Side-chain swaps in a nanobody against a Collinsella sugar transporter subunit

A lone phenylalanine stands out in the helical site considered here, among small residues, polar side chains and a few aliphatic ones. The site belongs to subunit IIA of a PTS lactose/cellobiose transporter from Collinsella, and the binder was a nanobody of 124 residues. All structures and binding outcomes here were predicted by computer, and none was measured in an experiment.

Target sequence: MSEIKQEAIDQFEMTCFSIVAQVGSARSCYLEAITCAENGDFEAARKLIDEGNVVFNAGHDAHMKLLQQEASGEELPFRIILLHAEDQLMSAEGFRILAERFITVYQRMGAST

Starting nanobody: EVQLVESGGGLVQPGGSLRLSCAASGFTFSRKNMGWFRQAPGQEREFVALIFGILGPTDYSDSAKGRFTISRDNAKNTVYLQMNSLKPEDTGVYFCAAARIALGLRDPDKYDYWGQGTQVTVSS

Backbone model:
């Protein structure tokens, strides 16, 4: 019983670390995409957005499973890493939106191939 | 494009130490999650250790915990496995692997790129 509970706590913490790793990677991809667009490399910028979206969606889905567990009545332990996962997810989502806008801006500024 | 090149394997006596290195190129290393796996002849690849790209938390197999340490140097695009107190059971080919997605990384099927491996032999 207590061994099973400790394993569940360990899995919860690993899930939180995974969310941070995935959405942090996504944010890094989005920032690099902006840099590529600034330099006129829109093909590389688009690939980076797509790469970022893959890892962002995986992190978002993992976070959604935690919300579903809590909604079903499962008590989640409070950990600072969970709060960090939440703030990094919100940050990455914001950067996703802004990166798409910046790519559009640089395209309109007339960068040529 | 993507390359993972392991080094540092060799023959060592029981109780000895080895440090494996894996040099990575062709992708943004700091974003990739890295793992070490090993394979003895006739057996499936076995999880040894992993390290996440962001923040750098680590995880170990039961057999590695307390004896092995995984680390990374993002400036050198290199991941390391420090292996101490080596046993004959540690003998095998050690593979470096990289993954985009940080979920289920004890499972070798979750890794996107693999090195060619380096032989570690622990025998008297």
């Amino acid at each position: 019983m207590s061994e099973i509970k400790q394993e569940a706590i360990d899995q919860f913490e690993m899930t939180c670390f995974s969310i941070v790793a995935q959405v942090g990677s996504a944010r890094s991809c989005y920032l690099e995409a902006i840099t590529c667009a600034e330099n006129g490399d829109f093909e590389a910028a688009r690939k980076l957005i797509d790469e970022g979206n893959v890892v962002f969606n995986a992190g978002h889905d993992a976070h959604m499973k935690l919300l579903q567990q809590e909604a079903s009545g499962e008590e989640l332990p409070f950990r600072i890493i969970l709060l960090h996962a939440e703030d990094q997810l919100m940050s990455a989502e914001g950067f996703r939106i802004l990166a798409e806008r910046f790519i559009t801006v640089y395209q309109r500024m007339g960068a040529s191939t | 494009e993507v390359q993972l090149v392991e080094s540092g394997g060799g023959l060592v006596q029981p109780g000895g130490s080895l440090r494996l290195s894996c040099a990575a190129s062709g992708f943004t290393f700091s974003r990739k999650n890295m793992g070490w796996f090993r394979q003895a002849p006739g057996q499936e690849r076995e999880f040894v250790a992993l390290i996440f790209g962001i923040l750098g938390p680590t995880d170990y197999s039961d057999s590695a915990k307390g004896r092995f340490t995984i680390s990374r140097d993002n400036a050198k695009n290199t991941v390391y496995l420090q292996m101490n107190s080596l046993k004959p059971e540690d003998t095998g080919v050690y593979f470096c692997a990289a993954a985009r997605i940080a979920l289920g990384l004890r499972d070798p099927d979750k890794y996107d790129y693999w090195g060619q491996g380096t032989q570690v032999t622990v025998s008297s």

Residues are numbered sequentially along each chain, without an antibody numbering scheme. Each mutant was made from the running best and compared with it, beginning with the starting design, which could not be placed reliably on the target.

The first mutant carried I101S in CDR3, where the binder's Ile101 had no contacts that could be trusted. The predicted effect was negative. With the smaller, polar serine the placement was still uncertain, so no structural explanation was available.

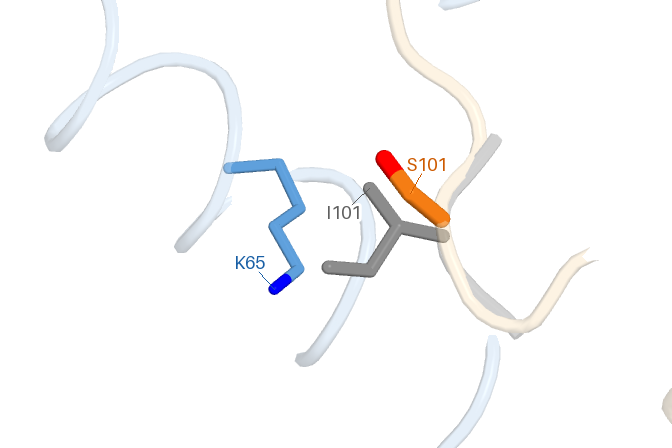
I101S near target Lys65, with the old binder laid onto the new pose, the old side chain in gray, the new one in orange and the target in blue. Each close-up shows one of several predicted models, with close polar atoms joined by dashes; a bond that most other predictions lack is treated as absent in the text.

P57F replaced a CDR2 proline whose partners were likewise unknown. Its predicted effect was positive, and the mutant became the running best. The nanobody now took up a defined position, with its Phe57 against the target's Phe17. Packing between the aromatic rings probably helped, though removing proline may also have freed the backbone.

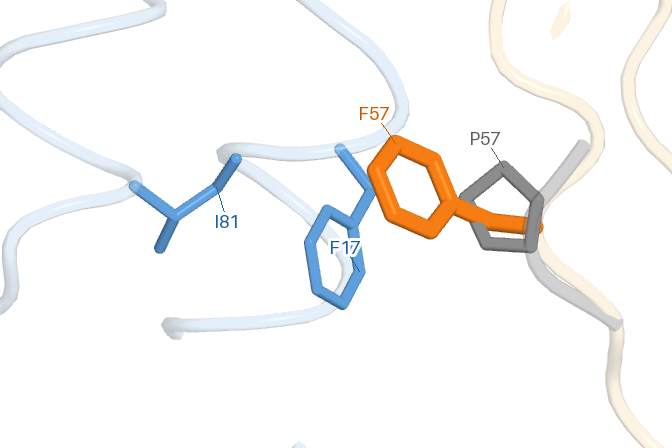
P57F with target Phe17 and Ile81.

R31E reversed a charge in CDR1. In the running best, the binder's Arg31 lay along target Ser25, Ser28 and Cys29, hydrogen-bonded to Ser28, and formed salt bridges with Glu32 and Glu51. The predicted effect was strongly negative, and no reliable pose remained. The target's glutamates would be expected to repel another carboxylate.

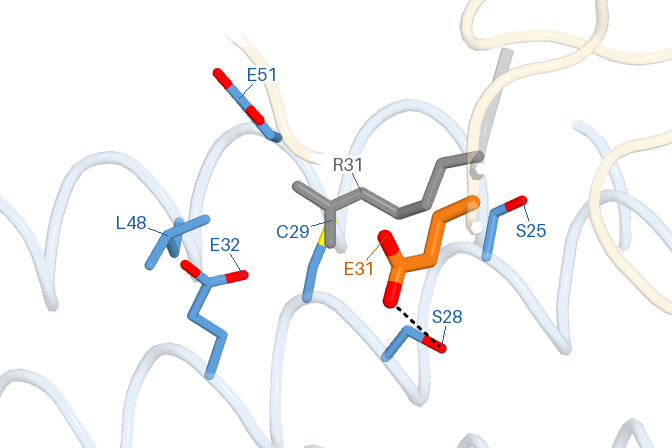
R31E with target Ser25, Ser28, Cys29, Glu32 and Glu51.

R31H put histidine in place of the same salt-bridging arginine. This swap had a large negative predicted effect and left the placement unresolved. Histidine is shorter and mostly uncharged at neutral pH, so it probably could not bridge target Glu32 and Glu51.

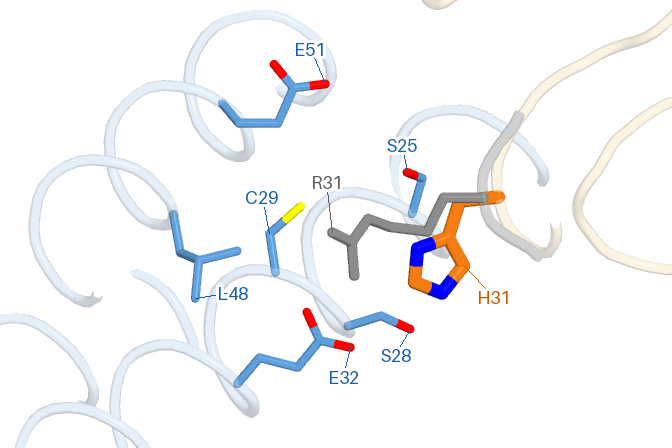
R31H beside target Ser28, Glu32, Leu48 and Glu51.

F57V+L103W changed the binder's Phe57, which rested on target Phe17, and its CDR3 residue Leu103, which met target Ala58 and Ala62. Together the swaps had a strongly negative predicted effect, with no dependable pose. Valine may have offered too little surface, or tryptophan too much bulk against the helix, but the pair did not separate these possibilities.

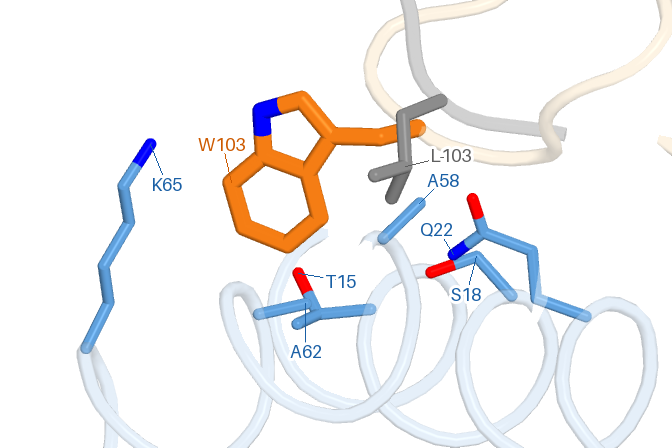
L103W with target Ser18, Gln22, Ala58 and Ala62.

A102S added a hydroxyl to the binder's Ala102, a CDR3 residue that sat against target Ser18 and Gln22 and hydrogen-bonded to both through its backbone. The predicted effect was negative by a wide margin, and the complex became uncertain. Serine can make the same backbone bonds, so the likelier trouble was fitting or burying a hydroxyl at such close quarters.

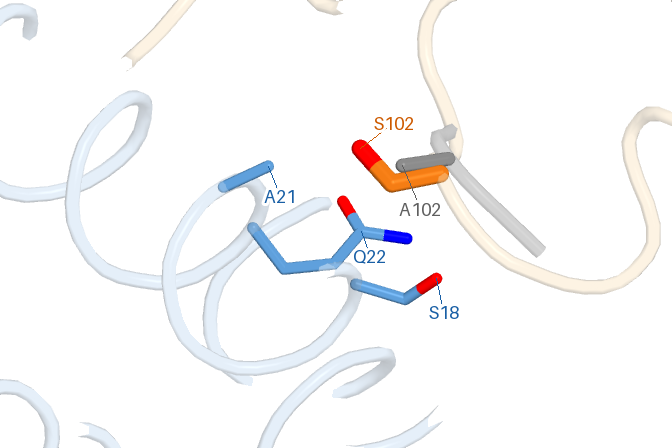
A102S with target Ser18, Ala21 and Gln22.

R100L exchanged a CDR3 arginine that only grazed target Gln22 and Val55. Here the predicted effect was positive, and the swap joined P57F in the running best. Leu100 packed against target Glu51 and Val55, while the binder's Phe52 lost contact with target Met14 and its Ala102 stopped packing against target Ser18. A shorter, uncharged side chain seemed to settle on this surface better than the loosely engaged arginine.

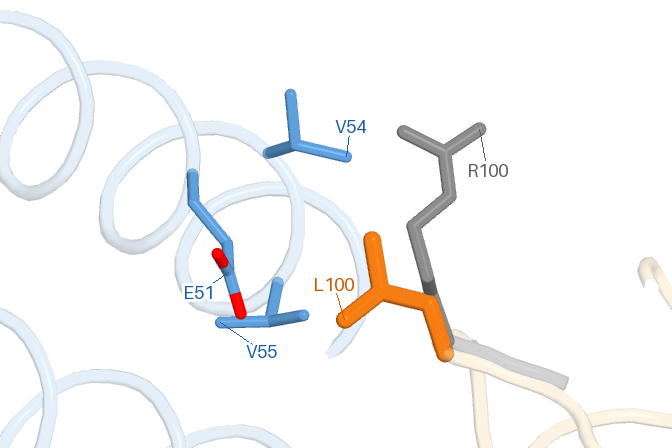
R100L with target Glu51, Val54 and Val55.

L100Q then placed a polar amide where that leucine met target Glu51 and Val55. The predicted effect was about neutral, so leucine stayed. Gln100 kept the Val55 contact alone, which suggested that reaching this valine mattered more than being strictly hydrophobic.

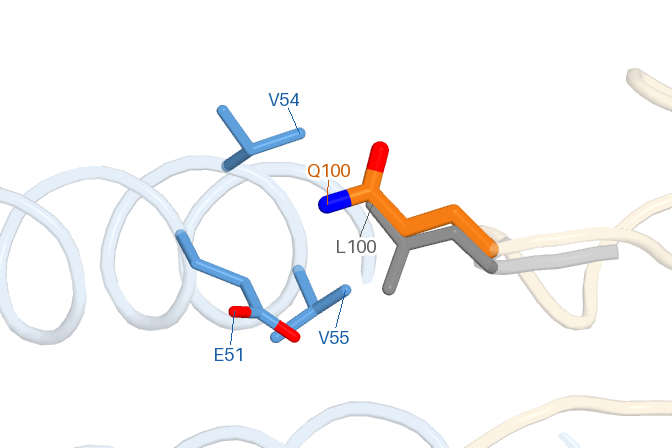
L100Q beside target Glu51, Val54 and Val55.

R31Y+F52D altered the binder's Arg31, the partner of target Glu32 and Glu51, along with its CDR2 residue Phe52, which covered target Phe17, Ser18 and Ala21. A large negative predicted effect followed, and the nanobody could no longer be placed with confidence. Tyrosine removed the positive charge, while aspartate brought a negative one to a largely nonpolar patch. Either could have been responsible.

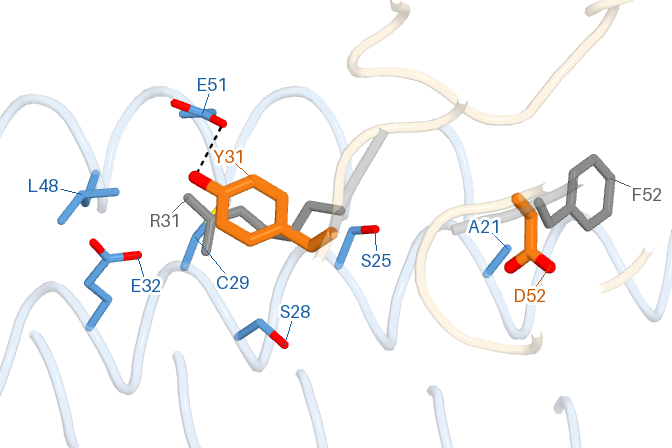
R31Y+F52D with target Ala21, Ser25, Ser28, Glu32 and Glu51.

A102P introduced proline at the binder alanine whose backbone bonded to target Ser18 and Gln22. Its predicted effect was strongly negative, leaving no trustworthy contacts. Proline lacks a backbone amide hydrogen and restricts loop shape. Taken with the serine result, this pointed to a tight spot that needed both an available backbone and a small nonpolar side chain.

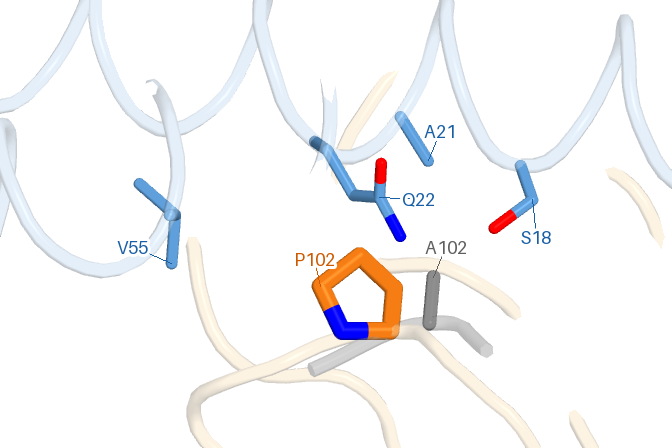
A102P with target Ser18, Ala21, Gln22 and Val55.

F57M+L103Y replaced the binder's Phe57, which by then touched target Met14 and Phe17, and its Leu103, which lay against target Ser18, Ala58 and Ala62. The pair's predicted effect was sharply negative, and the model found no convincing pose. As in the tryptophan mutant, a large ring at position 103 may have crowded the helix, although this mutant alone could not assign the cause.

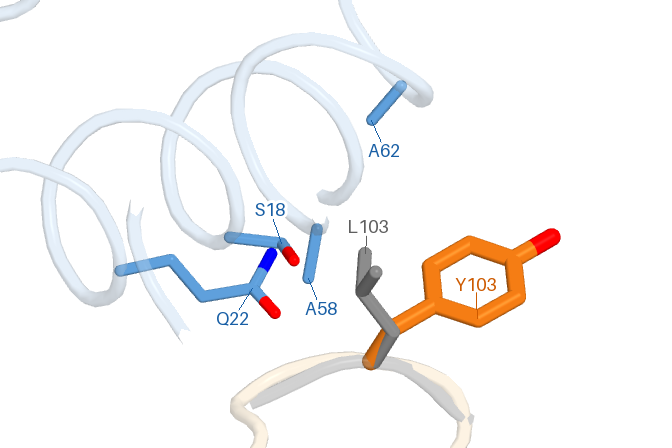
L103Y with target Ser18, Gln22, Ala58 and Ala62.

F52I+F57V made both CDR2 phenylalanines aliphatic. Phe52 had contacted target Phe17, Ser18 and Ala21, and Phe57 had contacted target Met14 and Phe17. The predicted effect was negative, though a pose survived. Val57 kept the same partners, but Ile52 merely brushed target Met14, Ser18 and Ala21. The binder's Ile54 also left target Ala21, while its Ala102 regained packing against Ser18. Thinner coverage at position 52 was a plausible cause, but neither swap was tested alone.

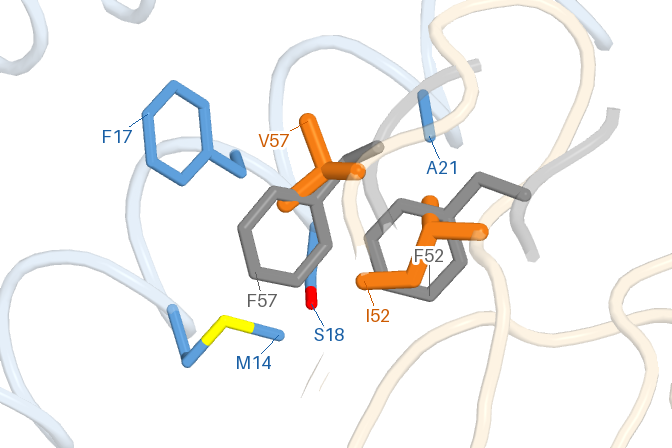
F52I+F57V with target Met14, Phe17, Ser18 and Ala21.

F57M by itself substituted methionine for the ring lying on target Met14 and Phe17. The predicted effect was essentially nil, and Phe57 was retained. Met57 still touched target Phe17, and the binder's Phe52 picked up Met14. A flexible hydrophobic chain could evidently stand in for the ring, which made L103Y the likely source of the loss in F57M+L103Y.

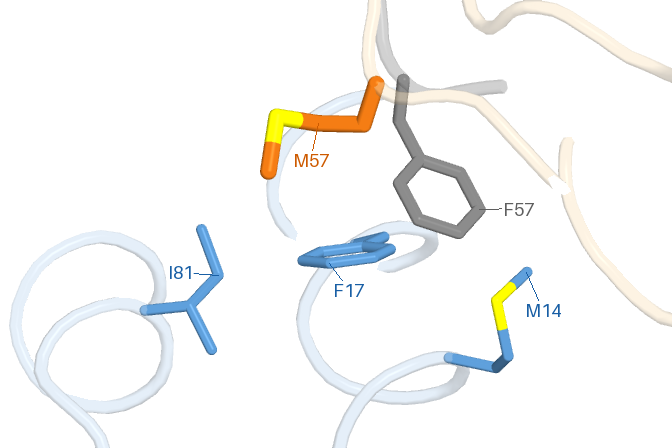
F57M with target Met14, Phe17 and Ile81.

R31S+L103M shortened the binder's Arg31, which bridged target Glu32 and Glu51, and changed its Leu103, which sat on target Ser18, Ala58 and Ala62. The predicted effect was large and negative, with no settled placement. Losing the arginine was probably enough, given the earlier single swaps there, so little could be learned about methionine at 103.

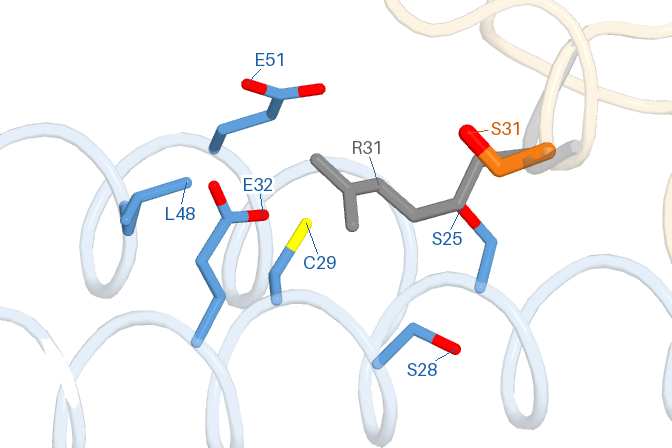
R31S with target Ser25, Ser28, Cys29, Glu32 and Glu51.

K32R+L55Q combined a swap in CDR1, where Lys32 only just reached target Glu51, with one in CDR2, where Leu55 leaned on target Phe17 and Val20. The predicted effect was strongly positive, and both swaps entered the running best. Arg32 formed a salt bridge with Glu51, while Gln55 packed against target Val20 and His84 and hydrogen-bonded to the histidine. The binder's Phe57 traded target Met14 for Val20 and Ile81, its Phe52 gained Met14, and its Ile54 lost Ala21. The new polar bonds and the repacking could all have contributed, and neither swap could be credited alone.

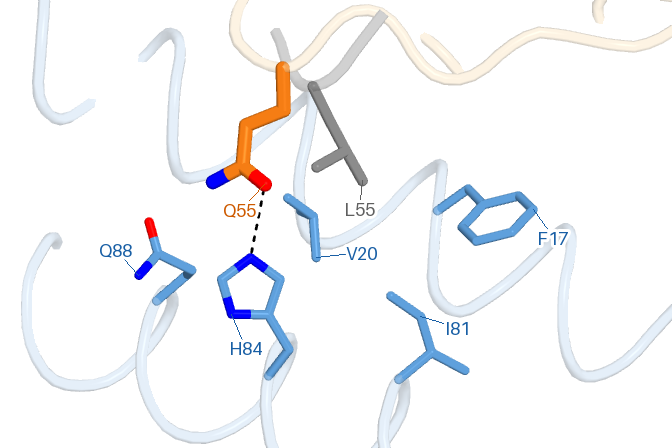
L55Q with target Phe17, Val20, Ile81, His84 and Gln88.

Q55S shortened the glutamine that touched target Val20 and bonded to His84. For this mutant the predicted effect was negative. Ser55 made only a glancing contact with target Ala21, and the binder's Phe57 returned to Met14, giving up Val20 and Ile81. Polarity alone appeared insufficient without glutamine's reach to the histidine.

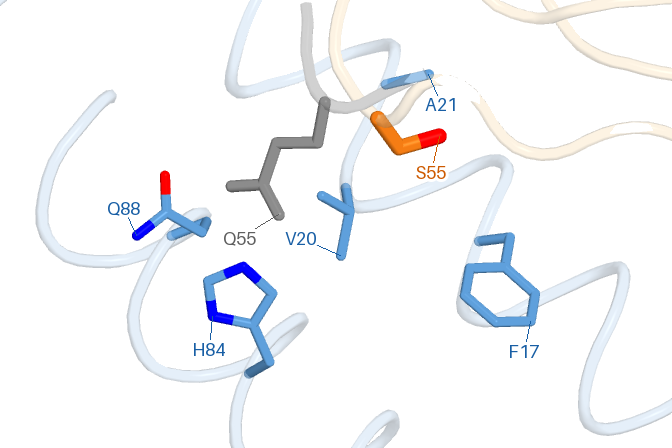
Q55S with target Phe17, Val20, Ala21, His84 and Gln88.

R31L put a hydrophobic side chain in place of the arginine that ran along target Ser25, Ser28 and Cys29 to Glu32 and Glu51. The predicted effect was strongly negative. A pose persisted, and the binder's Ile54 regained target Ala21, but Leu31 touched only Ser28. The missing salt bridges and hydrogen bond most likely explained the loss.

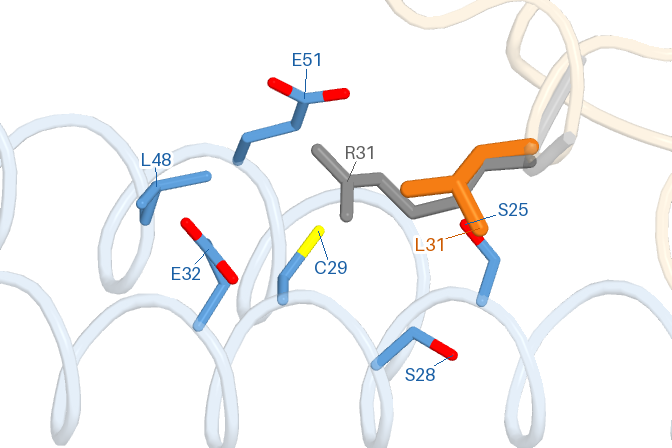
R31L with target Ser25, Ser28, Cys29, Glu32 and Glu51.

The best design overall was K32R+L55Q+P57F+R100L. Its predicted binding was far better than that of the starting nanobody, although the modelled interface was only moderately confident.

Final nanobody: EVQLVESGGGLVQPGGSLRLSCAASGFTFSRRNMGWFRQAPGQEREFVALIFGIQGFTDYSDSAKGRFTISRDNAKNTVYLQMNSLKPEDTGVYFCAAALIALGLRDPDKYDYWGQGTQVTVSS

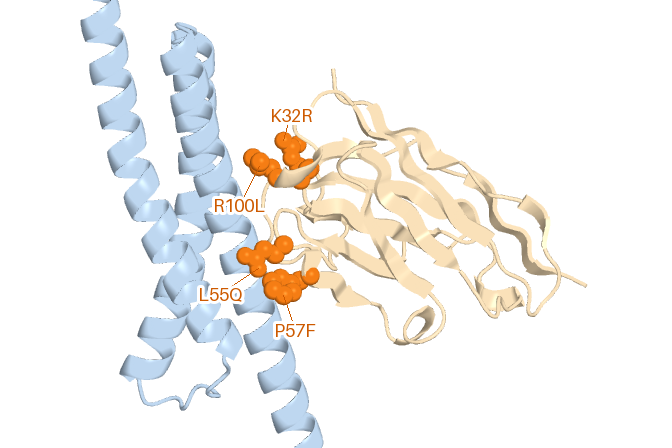
The whole final complex, with the target in pale blue, the binder in pale orange and the side chains that differ from the start as orange spheres.

The predictions favored a binder that brought positive charge to the target's Glu32 and Glu51 and hydrophobic cover to the area around its Phe17. Arginine at binder position 31 was the clearest preference, since every mutant lacking it fared far worse. Arg32 added a salt bridge to target Glu51, though its separate worth was untested. In CDR2, the favored arrangement was phenylalanine at 52, a sizeable hydrophobic residue such as phenylalanine or methionine at 57, and glutamine at 55, long enough to hydrogen-bond to target His84.

In CDR3, the predictions favored leucine or glutamine at 100 against target Val55, alanine at 102 with its backbone bonded to target Ser18 and Gln22, and the original Ile101 and Leu103, which ended beside target Ala58 and Ala62 respectively. They weighed against replacing Arg31, against serine at 55, 101 or 102, and against proline at 57 or 102. On the less direct evidence of paired swaps, they also discouraged a smaller or acidic residue at 52 and a bulky aromatic ring at 103.